The surface our antibody covers has two parts: a helix crowded with charged side chains and, beside it, a strand and loop with exposed hydrophobic ones. It belongs to an isochorismatase family protein from Hyphomicrobiales. Every structure and binding effect here is a computed guess, presumably reasonable, but never measured.

Here is the target: MSLPTKLVVVMAFDLADNGELAPAFDAVQFDSEERALRSARDLSRKHHGVIAWSRDAEPNIGEYGPPTTIFQSGEIPDME

And here is the starting antibody Fv: VH: QVQLTESGPGLVAPSQSLSITCTVSGFSLTDYSVHWVRQPPGKGLEWLVVIWEDDDKYYNSALKSRLSISKDNSKSQVFLKMNSLQTDDTAMYYCARALTLDYWGQGTTLTVSS VL: DIELTQSPATLSVTPGDSVSLSCRASQSVYKTLHWYQQKSHESPRLLIKYAFIRESGIPSRFSGSGSGTDFTLSINSVETEDFGMYFCQQGQSDVYTFGGGTKLEIK

In silico complex, binder last:
Amino acid sequence: MSLPTKLVVVMAFDLADNGELAPAFDAVQFDSEERALRSARDLSRKHHGVIAWSRDAEPNIGEYGPPTTIFQSGEIPDME
Amino acid sequence: QVQLTESGPGLVAPSQSLSITCTVSGFSLTDYSVHWVRQPPGKGLEWLVVIWEDDDKYYNSALKSRLSISKDNSKSQVFLKMNSLQTDDTAMYYCARALTLDYWGQGTTLTVSS
Amino acid sequence: DIELTQSPATLSVTPGDSVSLSCRASQSVYKTLHWYQQKSHESPRLLIKYAFIRESGIPSRFSGSGSGTDFTLSINSVETEDFGMYFCQQGQSDVYTFGGGTKLEIK
């Protein structure tokens, strides 16, 4: 809380009726990369594409560092 | 097609040890964790222990000194041991799969009684 | 350990009523809160994972919401097969914990 925290996120995607990737649900946040990795691995067995990533964050001022991929499976949309 | 089946002794005397086995099918123990959860008669659920696919283990804090867990990936079996049984260890014992406990066995009843 | 407090302990309702079940965590679990149903003489069944994601095969009348410490399971228009126990469970910690349960019973 007193220092920049790490934002750790898992996202999942399925194919929509038009064949494009769509989010399966809203992104899920975790408190550690280990938990996110385990969650993403589990979700990857049920969804077309899954990614877990983290970035340094200063949520009080909305500043974010570059993303680092923790886990990736299947198809995911292009991301910056 | 995913199935978990618990098997155990049913009746055990106080101070003895419990050994129960969860036999799984439809998935590999190298891909999924397995948890043990118990439920005393008429009471809620109490999580006991997990064994992760990479063999990491975490235990209920109050029971850690009495619990051990292991698995045999090639036999699709997970083994729970609990030492120093007392009458309040009487419960239904379930195994459940995955981080989110998405599949559960039918459970096996343990009665601890002289 | 993270404590989960479920309320109310018992809900008595008539089929067709809509209800909400509460789960409060002693510290933030973010969205890593799952809901299970247990009918009499059956094993628990996963209903909702990660606070809001309905498991496959679960009827759309079930929904979940919340994050952090306050979570809700909602059942829109309760059906006769919905009566039973409902438990919340947190997976944020290495040590999992369950709430004490809410009994949904016929009025």

I mark heavy-chain residues HC and light-chain residues LC, numbering sequentially along each chain. Unmarked residues belong to the target. Each mutant is built on, and compared with, the best design so far, which I call the template.

With HC A98H and LC Y50L/Q92R, predicted affinity falls sharply. In the template, HC A98 grazes D42, LC Y50 lies against V28 and F30 and hydrogen-bonds to S39, and LC Q92 bonds to D31 and R35. The mutant cannot be placed reliably, so I cannot apportion blame.

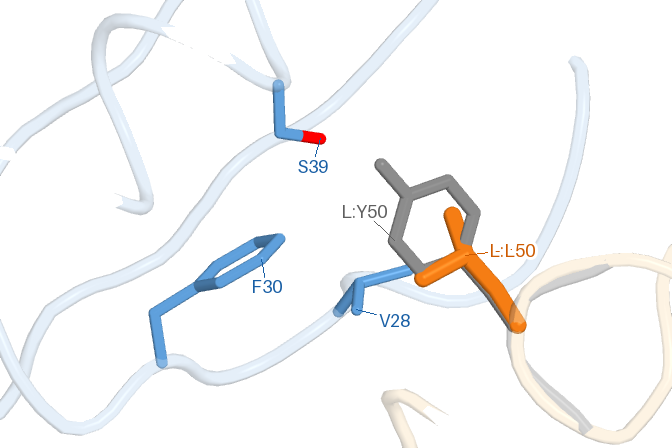
LC Y50L is overlaid on the template's pose near V28, F30 and S39, with the old side chain gray, the new orange and target residues blue. Throughout, dashed lines are the polar contacts of just the one model drawn; only those that persist from model to model count as bonds in the text.

Our calculations indicate that LC K31L strongly disfavors complex formation. The lysine only brushes V28, yet with leucine no convincing complex emerges. The contacts do not explain so large a loss.

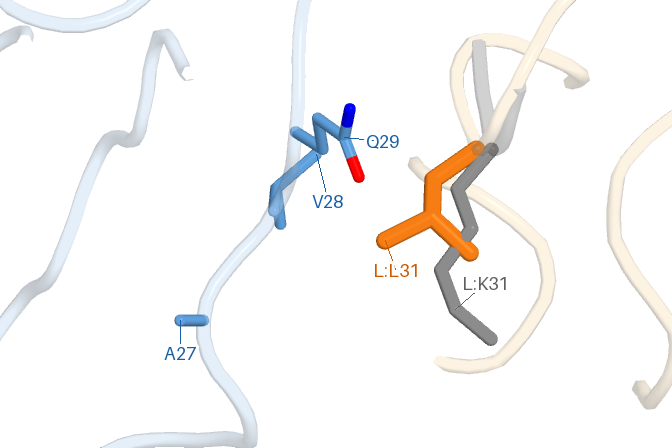
LC K31L is overlaid on the template's pose near A27, V28 and Q29.

My guess from the prediction is that HC D31Y/W52Q with LC Y30H weakens binding. The antibody sits differently. HC Q52 still meets R38, as the tryptophan does, but HC position 31 loses its backbone hydrogen bond to R45, and LC position 30 moves from Q29 and D31 to R45.

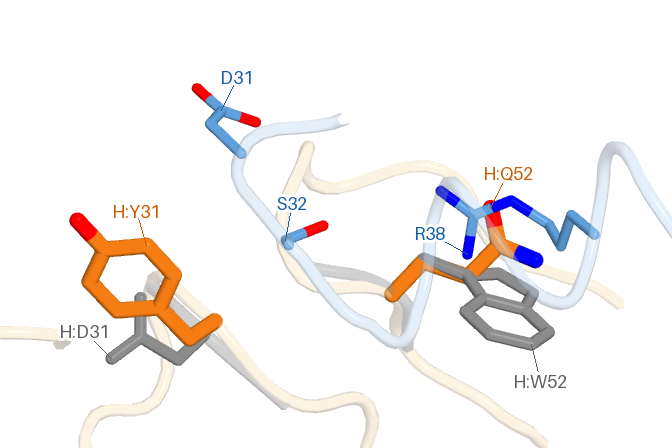
HC D31Y/W52Q appears in the mutant's pose near target D31, S32 and R38.

The predicted affinity conferred by HC L99K with LC Y30F/E55K trails the template's by far. In the template, HC L99 rests on R38 and S39, LC Y30 covers Q29 and D31, and LC E55 pairs with K46. The mutant finds no dependable placement, perhaps because its new lysines would face positive charges.

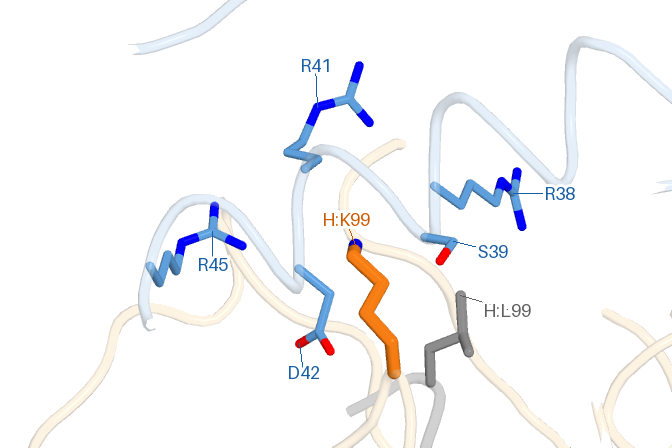
HC L99K is overlaid on the template's pose near R38, S39 and D42.

According to the prediction, the mutant combining HC Y32K/L99T with LC Q92N binds far worse than the template. The original residues touch R45, R38 and D31, respectively. Lysine beside R45 could be repelled, but I have no trustworthy complex and cannot separate the edits.

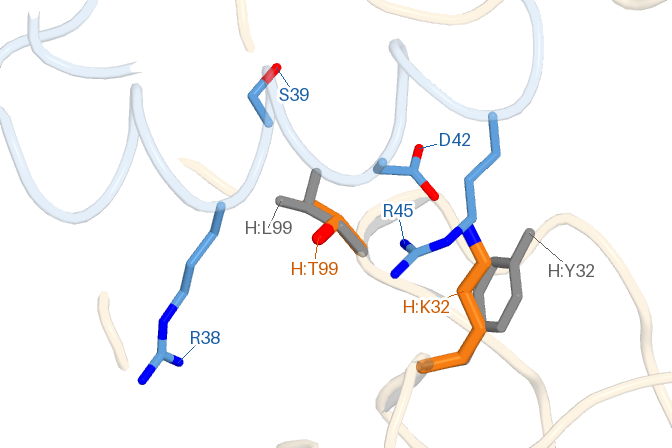
HC Y32K/L99T is overlaid on the template's pose near R38, D42 and R45.

With LC T32P, predicted affinity stays about where it is. Threonine skims Q29 and F30, whereas proline settles against F30, and LC K31 closes on V28. That extra packing apparently buys little, and the template stands.

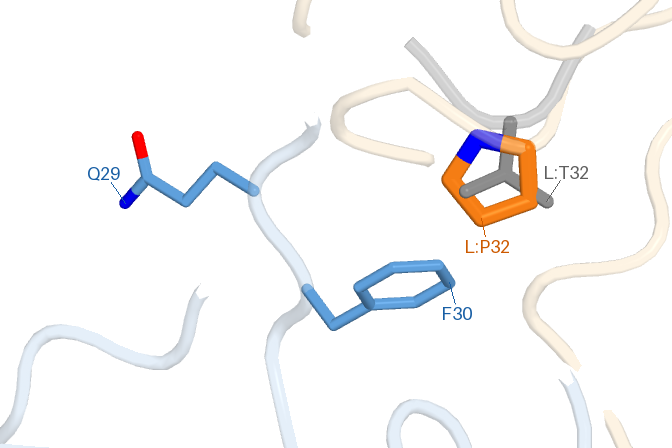
LC T32P is shown with Q29 and F30.

Our calculations indicate that LC Y30L/T32H/Y50S is roughly neutral toward complex formation. These positions leave the V28 to D31 stretch altogether: leucine meets S44, histidine bonds to S44 and lies against R41 and F71, and serine touches F71. This different binding mode is not carried forward.

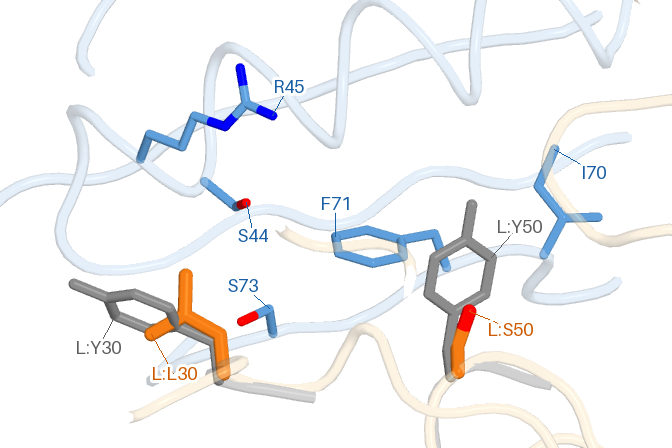
LC Y30L/Y50S appears in the mutant's pose near S44 and F71.

My guess from the modelling is that LC Y30D leaves binding essentially unchanged. Tyrosine covers Q29 and D31, while aspartate makes no lasting contact. The antibody shifts, separating HC D31 from R45 and LC Y50 from V28. The contacts do not tell us why this costs so little, and we keep the template.

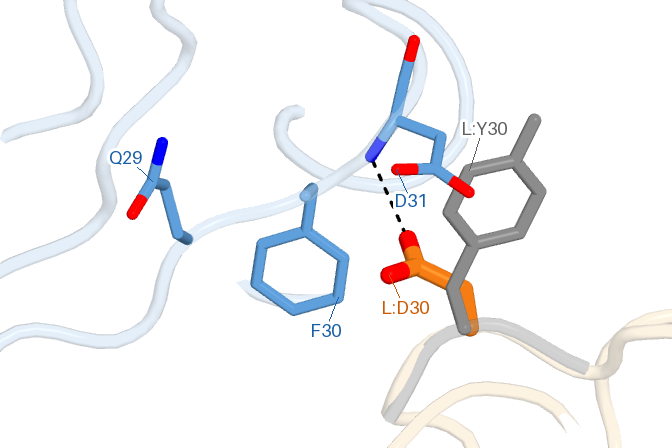
LC Y30D appears in the mutant's pose near Q29, F30 and D31.

The predicted affinity conferred by HC T100D exceeds the template's. In the third heavy-chain binding loop, threonine hardly reaches D42, whereas aspartate forms a salt bridge with K46. That attraction seems to outweigh both its closeness to the negative D42 and the loss of LC E55's bridge to K46. This becomes our template.

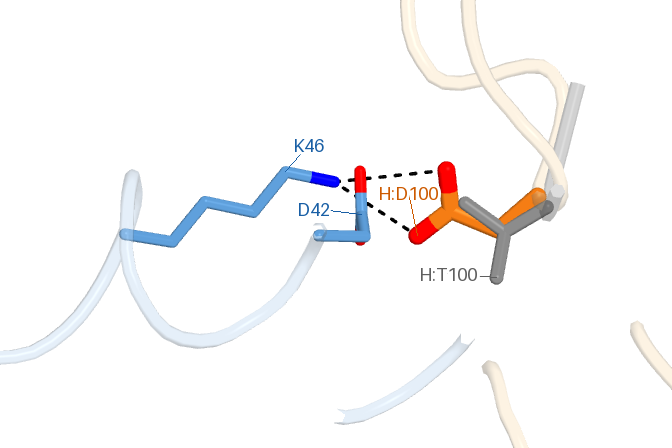
HC T100D is shown with D42 and K46.

According to the prediction, the LC Y50L mutant binds worse than this template. Leucine, in the second light-chain loop, keeps the contact with V28 but gives up F30 and the hydrogen bond to S39. Hydrophobicity alone seems a poor substitute for tyrosine's reach and hydroxyl.

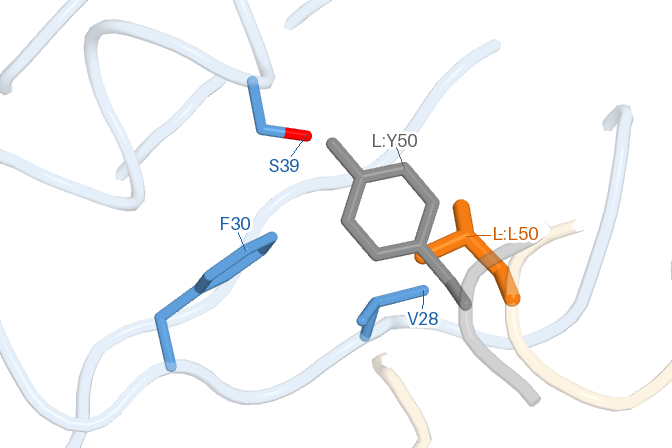
LC Y50L is shown with V28, F30 and S39.

With LC Y30R, predicted affinity falls. Tyrosine leans on D31, and arginine touches both F30 and D31, but without forming a salt bridge. It may pay for confining a flexible, charged side chain while gaining no ion pair.

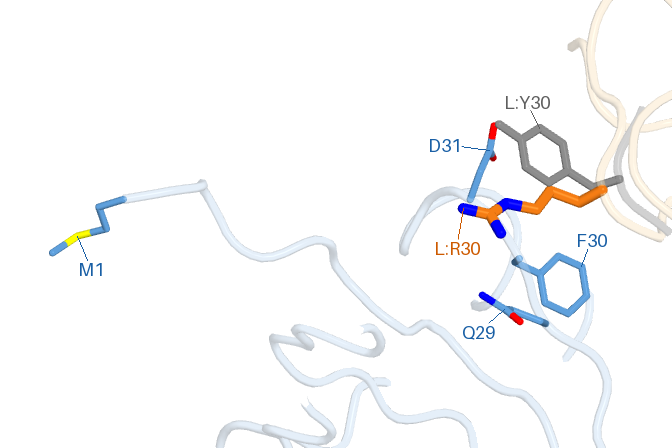
LC Y30R is shown with Q29, F30 and D31.

Our calculations indicate that LC K31Y/Y50I/I53V strongly disfavors complex formation. The original residues line the hydrophobic patch, with LC K31 near V28, LC Y50 on V28 and F30, and LC I53 on F25. No credible complex remains. Losing the tyrosine plausibly contributes, though the edits are confounded.

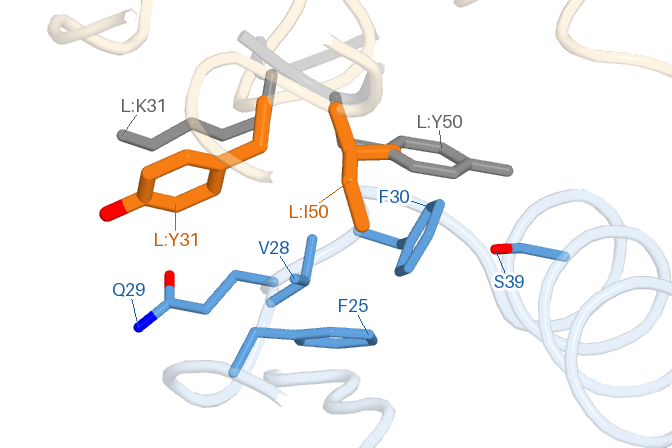
LC K31Y/Y50I is shown with V28, Q29, F30 and S39.

My guess from the prediction is that HC D102Q weakens binding. Aspartate bridges to K46, which neutral glutamine only grazes. The edit removes a negative charge near D42, and HC E53 gains a bridge to R41, but packing on R45 and F30 is lost. I infer that the K46 pairing is worth keeping.

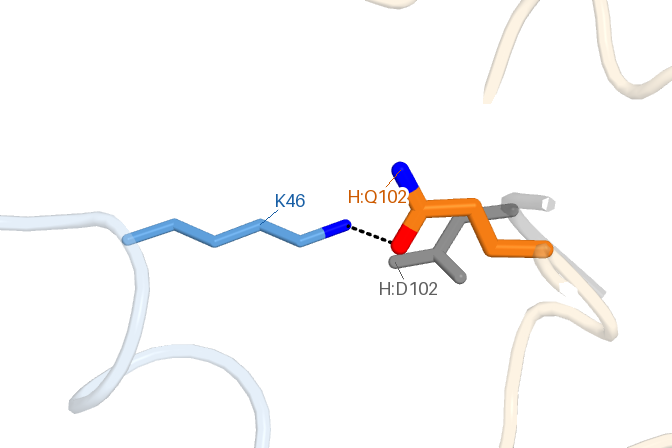
HC D102Q is shown with K46.

The predicted affinity conferred by LC Y50H falls far short of the template's. Histidine still lies against V28 and F30 but, like leucine, misses the hydrogen bond to S39. That points to tyrosine's hydroxyl mattering in this pose, although it does not explain why histidine fares so badly.

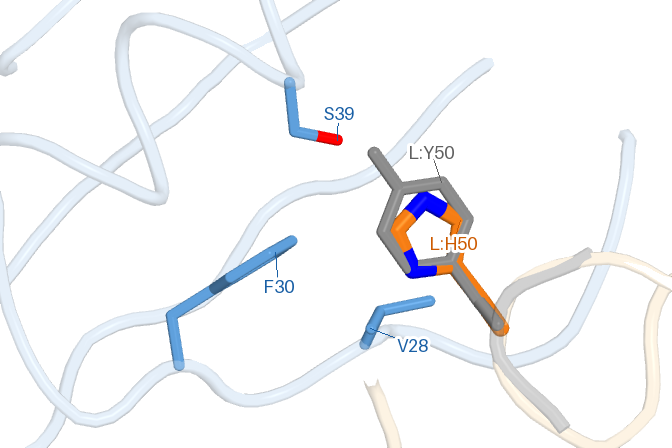
LC Y50H is shown with V28, F30 and S39.

According to the prediction, the HC L99T mutant binds better than the template. Here leucine simply presses against D42, while threonine hydrogen-bonds to it through both side chain and backbone, and touches R38. HC Y32 also closes on D42, although HC D100 loses its bridge to K46. A small hydroxyl-bearing residue probably suits a carboxylate better than a hydrocarbon does. This becomes the template. Notice that we met the same edit in a poorly faring trio, so a combination can hide a useful change.

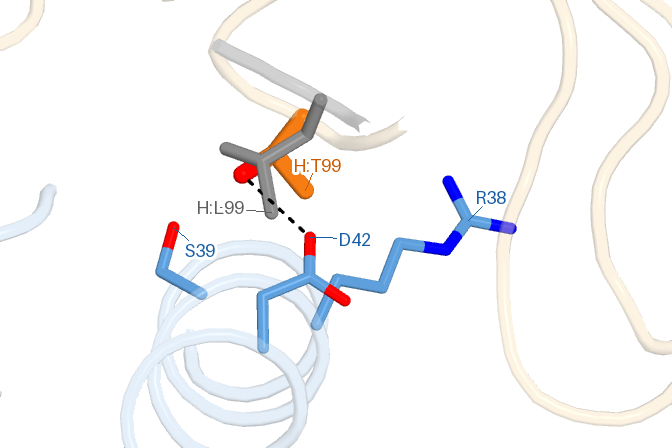
HC L99T is shown with R38, S39 and D42.

With HC D56E and LC K31N/S93D, predicted affinity rises. Where lysine only skims the strand, LC N31 rests on V28 and hydrogen-bonds to the backbone of Q29 through its own backbone and side chain. Neighboring LC T32 now meets F30. HC E56 preserves the bridge to R38, still near the negative E34. LC position 93 trades a faint touch on R35 for a like charge near D31, and LC Q92 loses its hydrogen bond there. Asparagine looks the likeliest contributor, but no mutant isolates it, and all three edits are kept.

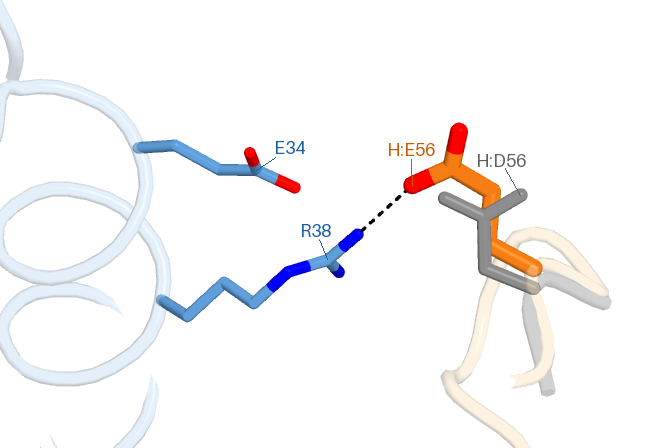
HC D56E is shown with E34 and R38.

The best design therefore carries HC D56E/L99T/T100D and LC K31N/S93D. Its interface is modelled with confidence, and it is predicted to bind far better than the starting antibody.

Here is its sequence: VH: QVQLTESGPGLVAPSQSLSITCTVSGFSLTDYSVHWVRQPPGKGLEWLVVIWEDDEKYYNSALKSRLSISKDNSKSQVFLKMNSLQTDDTAMYYCARATDLDYWGQGTTLTVSS VL: DIELTQSPATLSVTPGDSVSLSCRASQSVYNTLHWYQQKSHESPRLLIKYAFIRESGIPSRFSGSGSGTDFTLSINSVETEDFGMYFCQQGQDDVYTFGGGTKLEIK

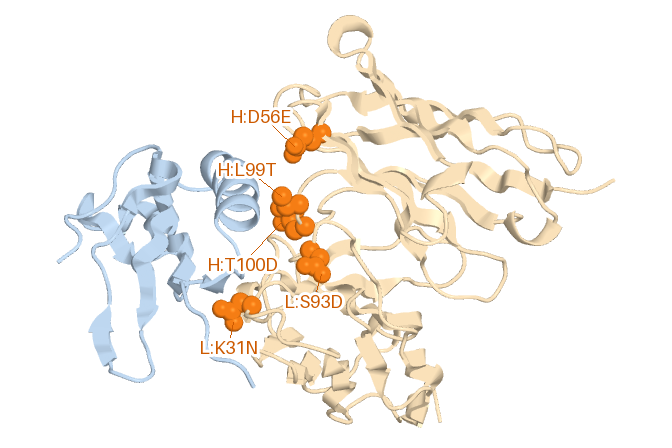
The whole final complex shows the target in pale blue, the antibody in pale orange and the changed side chains as orange spheres.

So what does this target want? Along the helix, the predictions favor acidic partners for its basic residues: HC positions 54 and 56 for R38, HC D31 for R45, HC D102 and LC E55 for K46, and LC D94 for R35. Aspartate is favored at HC position 100 too, though its bridge does not persist. The aromatic HC W52 and HC Y32 lie against the arginines, and HC position 99 does best with threonine, a small hydrogen-bond donor for D42.

Along the strand and loop, the predictions favor tyrosine at LC position 50, covering V28 and F30 while bonding to S39, with hydrophobic LC F52 and LC I53 alongside. LC position 31 probably benefits from an amide that can reach the target's backbone. They argue against leucine there, leucine or histidine at LC position 50, arginine at LC position 30, removing the charge of HC D102 and, more tentatively, new lysines facing the helix.